# Replacements in an antibody Fv against a Campylobacter acyl carrier protein

The surface that the binder covered, on an acyl carrier protein from Campylobacter, was mostly helical, with a few loop residues and a mixture of charged and hydrophobic side chains. Every structure and outcome here was computed, not measured.

Target: MNKQEFQALLKKAGINKKELSEISGIPYPTVNAWGSRTPYPPYIDFLLKNYIKSKIYEDIKDRILEIEKISK

Starting Fv: VH: QVQLQQPGAELVKPGASVKLSCKASGYNFIIFFINWVKQRPGQGLEWIGNIFPFNLNINYNERFKSKATLTVDTSSSTAYMQLSSLTSDDSAVYYCARSFGSGLSLAYWGQGTLVTVSA VL: EIVMTQAAPSVPVTPGESVSISCRSSKSLVDSDGRIYLYWFLQRPGQSPQLLIYRASNRASGVPDRFSGSGSGTAFTLRISRVEAEDVGVYYCLQTFDRPYTFGAGTKLELK

Here is the predicted structure of the unmutated complex.
Amino acid sequence: MNKQEFQALLKKAGINKKELSEISGIPYPTVNAWGSRTPYPPYIDFLLKNYIKSKIYEDIKDRILEIEKISK
Amino acid sequence: QVQLQQPGAELVKPGASVKLSCKASGYNFIIFFINWVKQRPGQGLEWIGNIFPFNLNINYNERFKSKATLTVDTSSSTAYMQLSSLTSDDSAVYYCARSFGSGLSLAYWGQGTLVTVSA
Amino acid sequence: EIVMTQAAPSVPVTPGESVSISCRSSKSLVDSDGRIYLYWFLQRPGQSPQLLIYRASNRASGVPDRFSGSGSGTAFTLRISRVEAEDVGVYYCLQTFDRPYTFGAGTKLELK
């Protein structure tokens, strides 16, 4: 994972690095070091992708429930 | 419309515990923090801590770490705070408030639960 | 822990006047990307706190344009132009730069 890929995932998730630090529990200085002093941990790709999926799943679930309500 | 619903009052005895509820509606519960805030009568606001329901990340103010326990029930979109070993110092209004990271914080508050600790 | 100081515990005001409420932090609230983690709330008597200003200078939805926030670093100001009776209450600043999140002690706006 490179800086561009990381930033793209943050944008898709709708969060910045400080918010990622808050939701993950990872210290902000640690998050800020990724891609300069330290490599991006592999688990961050998994975390962000699953967070994004969770947002999409809730949107789809709500739309399905609205459709079922209307069709009845 | 985002709503956080709290019971209005709790009357409890010293030494007991109480579990305060905060029922959320009108938004995706699991991707926002629920914060808890204490306000003693005629006093200011103190942040107790927050919980992120997505991964159960919990952050406590150190001053409340031995007093408060934060949990959630995602199936009912309800956050809980248990207060233990109650004393008169715990008599206060307790608010829940939703935040998302530090960028857009605490726009939505519950009405607060007045906890009264009385023999 | 970041200490938030609101030096004035109360400010008397006549309706129609403009007032400023100050808040100072023991540490800069500005992140490396320029974002400022300072918030203003109004608590009217018997009510929950209401968000007025987020990130130092942005009005929350439904907040009248007579409320404005300014400042950076460690010094912040909430300005209320042409105070109305409904503006009575206690004004709190909050920092979310570091945990624990901390509020100022509050500044009570009182009508003369």

HC and LC mark the binder's heavy and light chains, each numbered sequentially rather than by an antibody convention. A script chose the replacements, and each trial was built on, and compared with, the incumbent: the best design so far. The starting Fv could not be placed reliably on the target.

## Trial 1: histidine in place of HC Phe33, tryptophan in place of LC Asp33

When assessed against the target, this variant was predicted to bind less strongly than the incumbent. The replacements lay in CDR-H1 and CDR-L1. Neither design had a dependable placement, so contacts offered no explanation.

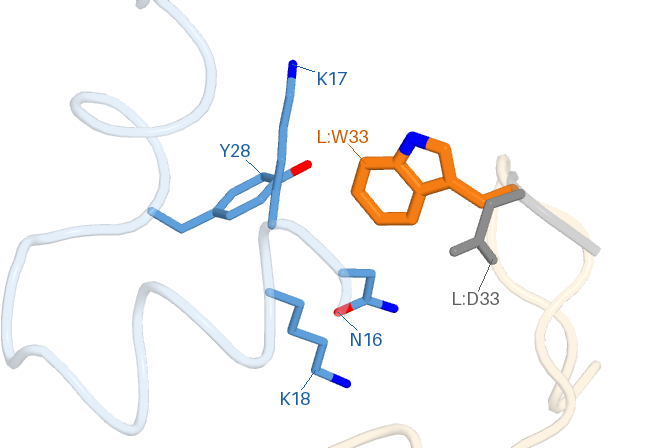
Tryptophan (orange) in place of LC Asp33 (gray, overlaid from the old binder), with target Asn16, Lys17, Lys18 and Tyr28 (blue). Dashes in these pictures mark polar contacts in a single prediction; the text counts only contacts that most of the models share.

## Trial 2: aspartate in place of HC Asn28 and HC Asn55, glutamate in place of HC Phe33, threonine in place of HC Asn57

I'd call this set a predicted loser for binding. It added negative charge to CDR-H1 and CDR-H2, but the placement remained uncertain and the cause unknown.

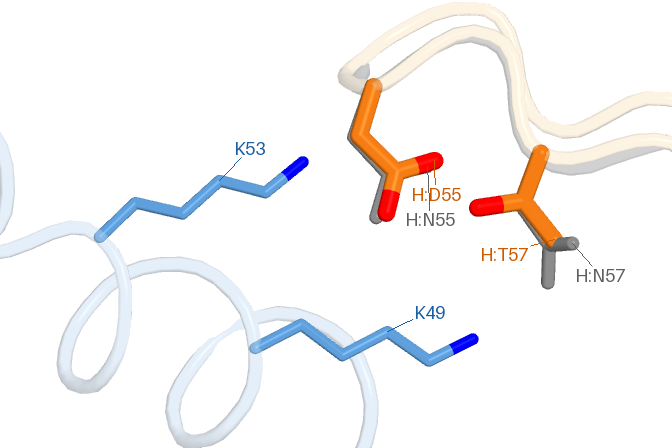
Aspartate in place of HC Asn55 and threonine in place of HC Asn57, with target Lys49 and Lys53.

## Trial 3: leucine in place of HC Phe52

The likely effect was stronger predicted binding, and the variant became the incumbent. A credible complex emerged, with this CDR-H2 leucine against target Ile23. Two branched hydrocarbon side chains suit each other, although without a reliable earlier placement the advantage over phenylalanine remained unexplained.

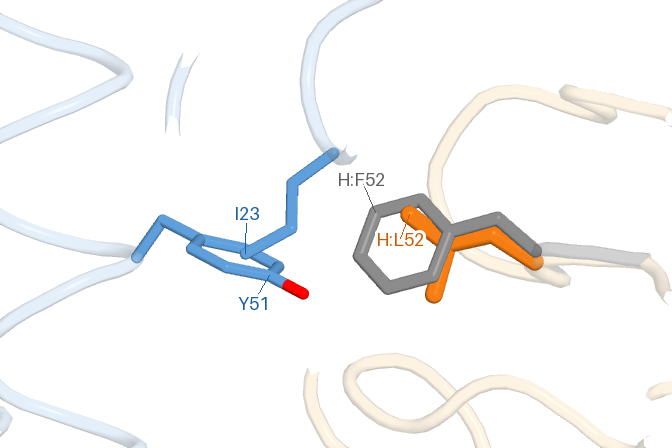
Leucine in place of HC Phe52, with target Ile23 and Tyr51.

## Trial 4: lysine in place of HC Phe33, threonine in place of LC Ser61

This variant was predicted to bind far more strongly, and both replacements were kept. HC Phe33 had rested against target Ile23, whereas lysine hydrogen-bonded to the backbone of target Glu22, plausibly also benefiting from the negative charge nearby. In CDR-L2, threonine reached target Asp62, where serine had made no lasting contact.

The binder also shifted. HC Ile31 left target Ser54 for Leu47 and Asn50, and HC Phe32 met target Tyr51, while HC Asn28 and HC Leu52 lost target Glu58 and Ile23, respectively. Neither replacement could be credited alone.

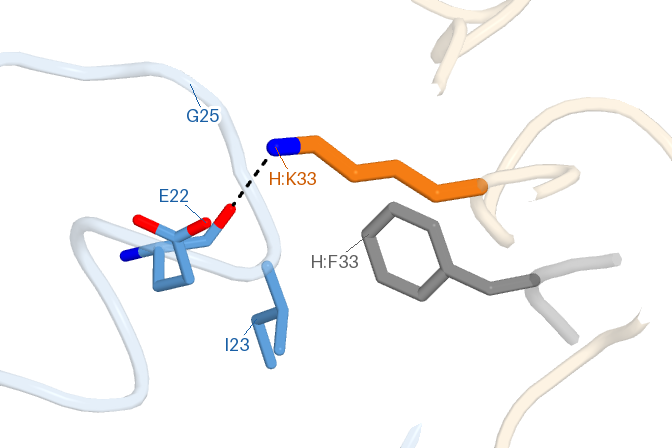
Lysine in place of HC Phe33, with target Glu22, Ile23 and Gly25.

## Trial 5: phenylalanine in place of HC Ile31, arginine in place of HC Leu106

I'd call this pair about neutral for predicted binding, so the incumbent stayed. In CDR-H3, arginine met target Glu58 and formed salt bridges with Asp59 and Asp62, where leucine had held nothing steadily. The CDR-H1 phenylalanine kept target Leu47 and Asn50 and added Phe46, but lost isoleucine's side-chain contact and backbone hydrogen bond with Tyr51. HC Leu104 traded target Glu22 and Ile23 for Lys55, and HC Tyr108 lost its hydrogen bond to target Glu58. Gains and losses may have cancelled.

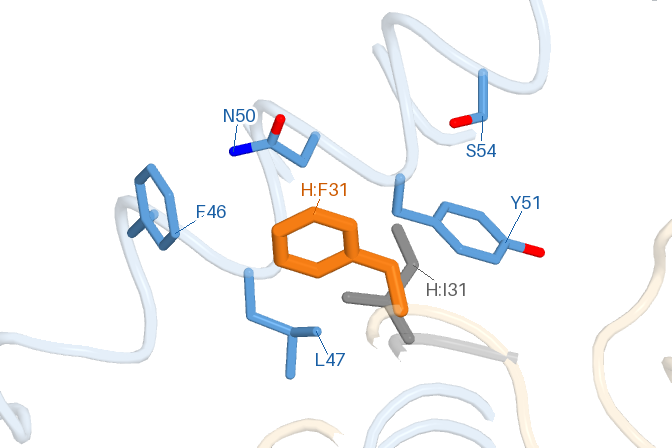
Phenylalanine in place of HC Ile31, with target Phe46, Leu47, Asn50, Tyr51 and Ser54.

## Trial 6: tyrosine in place of LC Arg35, alanine in place of LC Tyr101

The modelled effect was much weaker binding, and the pair was discarded. The CDR-L1 arginine had formed a salt bridge with target Glu19, hydrogen-bonded to the Gly14 backbone and touched Ile15. The CDR-L3 tyrosine had hydrogen-bonded to target Glu22. The variant could not be placed reliably, perhaps because both glutamates lost partners at once.

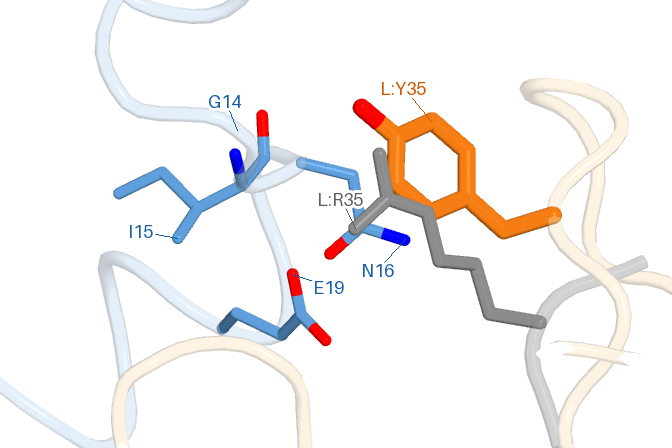
Tyrosine in place of LC Arg35, with target Gly14, Ile15, Asn16 and Glu19.

## Trial 7: arginine in place of HC Ser102 and HC Leu106, isoleucine in place of HC Gly103, serine in place of LC Thr61

This variant was computed to bind more strongly and became the incumbent. In CDR-H3, HC Ser102 had engaged target Tyr51 and the Ala13 backbone; arginine instead lay against target Glu22, hydrogen-bonding through its own backbone. HC Gly103 had only grazed target Ile23, while isoleucine supplied a side chain to cover Ile15 and Glu19. HC Arg106 formed salt bridges with target Glu58, Asp59 and Asp62, and the restored LC Ser61 added a hydrogen bond to that same Asp62.

Elsewhere, HC Asn28, Ile30 and Phe100 gained target Asn50, Phe46 and Ile15, respectively, while HC Asn57 and Leu104 lost contacts. Better charge pairing and hydrophobic burial probably both contributed.

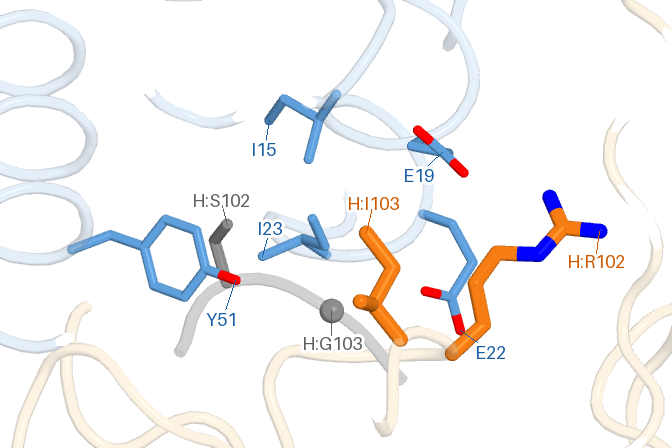
Arginine in place of HC Ser102 and isoleucine in place of HC Gly103, with target Ile15, Glu19, Glu22, Ile23 and Tyr51.

## Trial 8: phenylalanine in place of HC Asn28, histidine in place of LC Tyr101

I'd call this pair a loser for predicted binding. Phenylalanine traded a hydrogen bond to target Asn50 for packing against it and Phe46, which HC Ile30 no longer touched. The shorter histidine only brushed target Glu22, losing tyrosine's hydrogen bond. A new salt bridge from HC Lys33 to that glutamate apparently did not compensate.

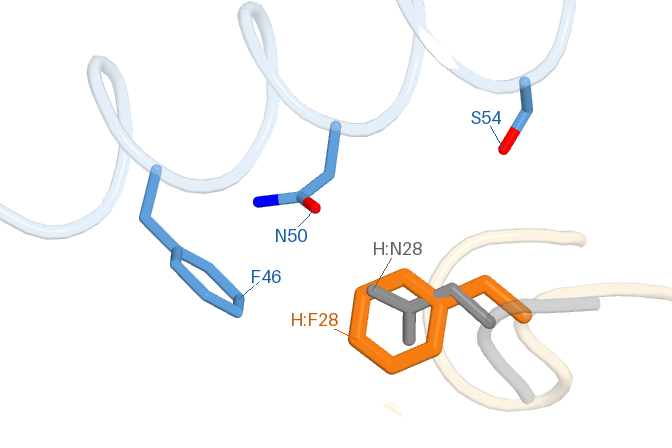
Phenylalanine in place of HC Asn28, with target Phe46, Asn50 and Ser54.

## Trial 9: methionine in place of HC Arg98

The likely effect was far weaker predicted binding. This arginine, at the base of CDR-H3, had formed a salt bridge with target Glu58. Methionine is long but uncharged, and with it no dependable complex appeared. This lone replacement suggested that the charge mattered, although arginine may also have supported the loop's shape.

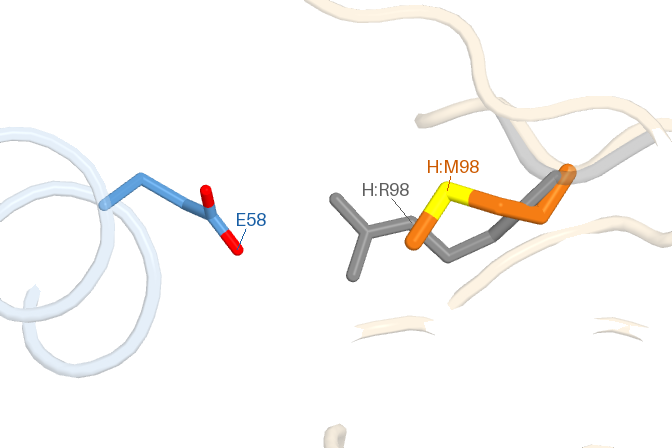
Methionine in place of HC Arg98, with target Glu58.

## Trial 10: serine in place of HC Ile30 and LC Asp31, phenylalanine in place of HC Leu52, leucine in place of LC Arg35

This variant was predicted to bind less strongly than the incumbent. HC Ser30 lost isoleucine's contact with target Phe46, while LC position 31 had no stable partner either way. HC Phe52 extended leucine's contact with target Ser24 to Ile23 and Leu47. LC Leu35 merely skimmed target Asn16 and Glu19, giving up arginine's salt bridge and its hydrogen bond to the Gly14 backbone. That was a plausible cause, though not an isolated one.

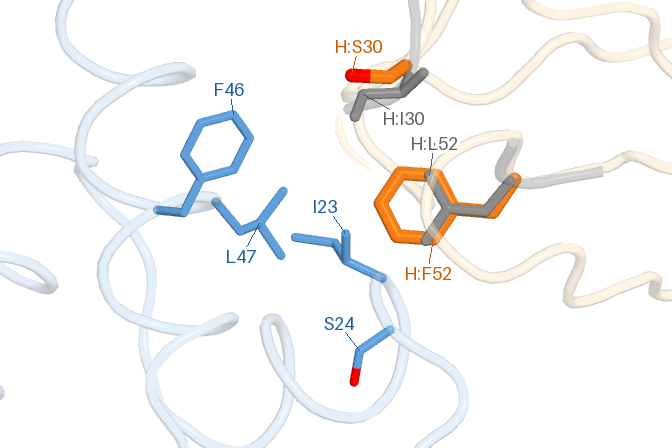
Phenylalanine in place of HC Leu52 and serine in place of HC Ile30, with target Ile23, Ser24, Phe46 and Leu47.

## Trial 11: phenylalanine in place of HC Leu52 and LC Tyr101, isoleucine in place of HC Arg102, alanine in place of HC Ile103

I'd call this set roughly neutral for modelled binding, and it was not kept. HC Phe52 added target Leu47. HC Ile102 made its backbone hydrogen bond to target Tyr51 instead of Glu22, and the smaller HC Ala103 kept target Ile15 but lost Glu19. LC Phe101, lacking a hydroxyl, touched target Glu22 without hydrogen bonding, while HC Lys33 gained a salt bridge there. These positions seemed to tolerate some exchange.

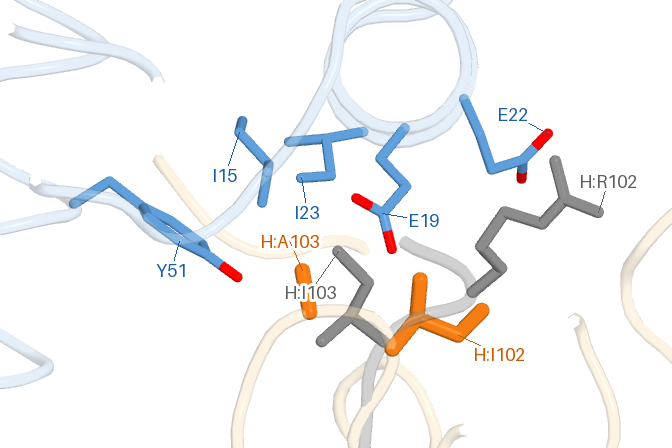
Alanine in place of HC Ile103 and isoleucine in place of HC Arg102, with target Ile15, Glu19, Glu22, Ile23 and Tyr51.

## Trial 12: tyrosine in place of HC Arg106

The expected effect was far weaker binding. Arginine had paired with target Glu58, Asp59 and Asp62; tyrosine found no lasting partner. HC Ile103 also lost target Ile15, and LC Ser32 lost its hydrogen bond to target Lys18. The acidic cluster appeared to favor a positive charge here, even though arginine had brought no net gain alongside HC Phe31 in trial 5.

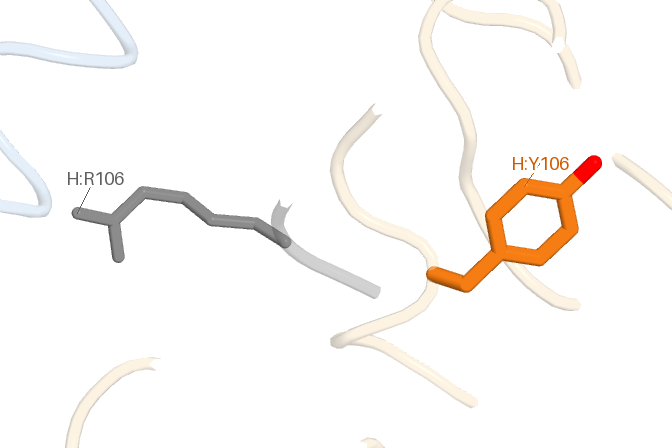
Tyrosine in place of HC Arg106, with no target residue near enough to be drawn.

## Trial 13: asparagine in place of HC Leu52 and LC Tyr101, tyrosine in place of HC Gly101, histidine in place of LC Ser61

This variant was predicted to bind much less strongly and had no trustworthy placement. HC Gly101, in CDR-H3, had sat just within reach of target Glu22 and Ile23, so a ring may not have fitted. The other replacements removed side chains that had engaged target Ser24, Glu22 and Asp62, leaving the cause unresolved.

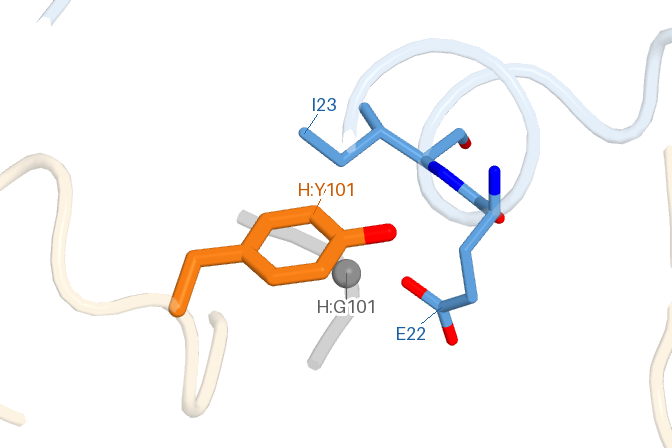
Tyrosine in place of HC Gly101, overlaid on the earlier design's pose, with target Glu22 and Ile23.

## Trial 14: histidine in place of HC Ile103, phenylalanine in place of HC Tyr108

I'd call this pair a predicted loser for binding. Histidine retained target Ile15 and Glu19 and added a hydrogen bond to the latter. Either ring at HC position 108, in CDR-H3, scarcely reached target Glu58. The contacts did not explain the decline, though burying a polar ring beside target Ile15 may have carried a cost.

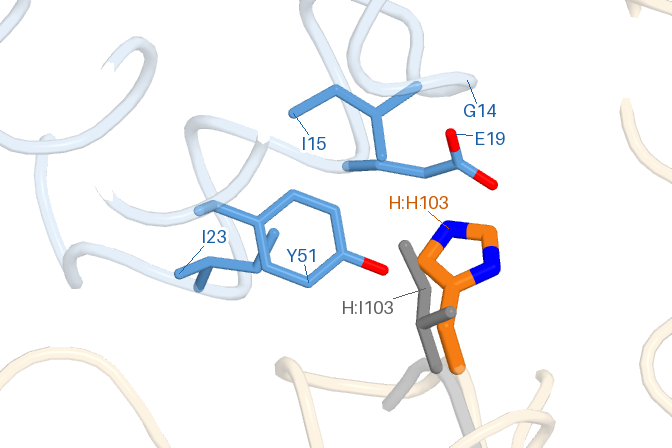
Histidine in place of HC Ile103, with target Gly14, Ile15, Glu19, Ile23 and Tyr51.

## Trial 15: phenylalanine in place of HC Leu52, valine in place of HC Ala107

The likely effect was stronger predicted binding, and both replacements were kept. Leucine had touched only target Ser24; the larger ring also covered Ile23 and Leu47. HC Phe54 gained target Leu47, and HC Lys33 hydrogen-bonded to the target Ile23 backbone, while HC Asn28, Ile30 and Phe100 lost the contacts gained in trial 7.

Neither residue at HC position 107 held the target steadily, so any contribution from valine was probably indirect, through CDR-H3. Phenylalanine could not take sole credit: it had fared worse than leucine in trial 3, and its variants in trials 10 and 11 had not improved. Its value seemed to depend on context.

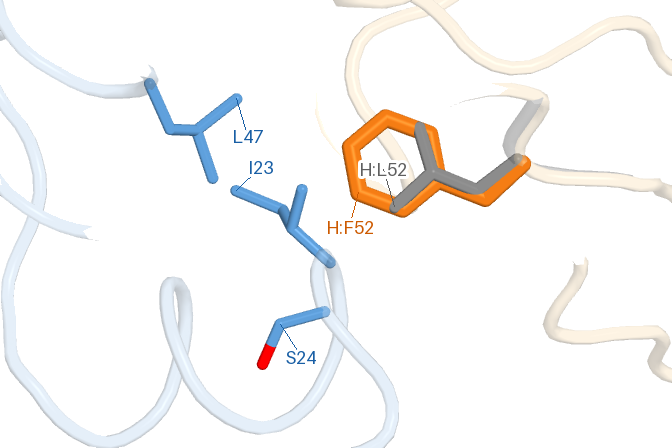
Phenylalanine in place of HC Leu52, with target Ile23, Ser24 and Leu47.

## The resulting design

Trial 15 gave the best design overall, with a confidently modelled interface and far stronger predicted binding than the start. It differed from the start at HC Lys33, Arg102, Ile103, Arg106 and Val107; HC Phe52 and LC Ser61 had reverted.

Final Fv: VH: QVQLQQPGAELVKPGASVKLSCKASGYNFIIFKINWVKQRPGQGLEWIGNIFPFNLNINYNERFKSKATLTVDTSSSTAYMQLSSLTSDDSAVYYCARSFGRILSRVYWGQGTLVTVSA VL: EIVMTQAAPSVPVTPGESVSISCRSSKSLVDSDGRIYLYWFLQRPGQSPQLLIYRASNRASGVPDRFSGSGSGTAFTLRISRVEAEDVGVYYCLQTFDRPYTFGAGTKLELK

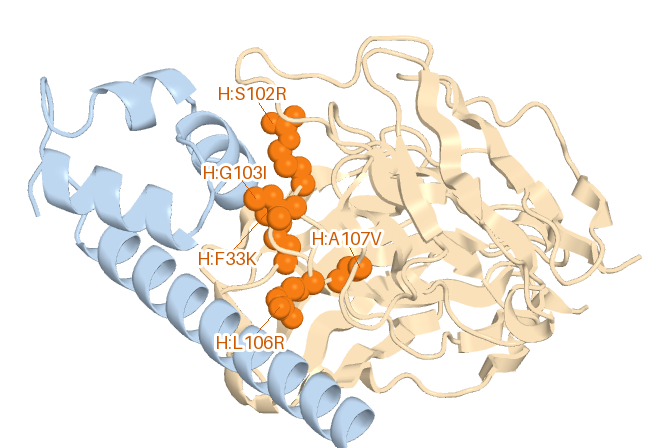
The final complex, with the target pale blue, the binder pale orange and side chains differing from the start as orange spheres.

## What the target wanted

The predictions favored positive charge facing two acidic patches. HC Arg98 and Arg106 served target Glu58, Asp59 and Asp62, supported by the hydroxyl of LC Ser61. LC Arg35, Arg55 and Tyr37 served target Glu19, while LC Arg99 and Tyr101 served target Glu22, whose backbone accepted a hydrogen bond from HC Lys33.

They also favored hydrophobic cover: HC Ile31, Phe32, Phe52, Phe54 and Phe100 over the patch of target Ile23, Tyr43, Phe46, Leu47 and Tyr51, and a nonpolar side chain at HC position 103 beside target Ile15.

The predictions argued most clearly against removing HC Arg98 or Arg106, each tested alone. Combined replacements also cautioned against losing LC Arg35, putting bulk at HC Gly101 or placing histidine at HC position 103.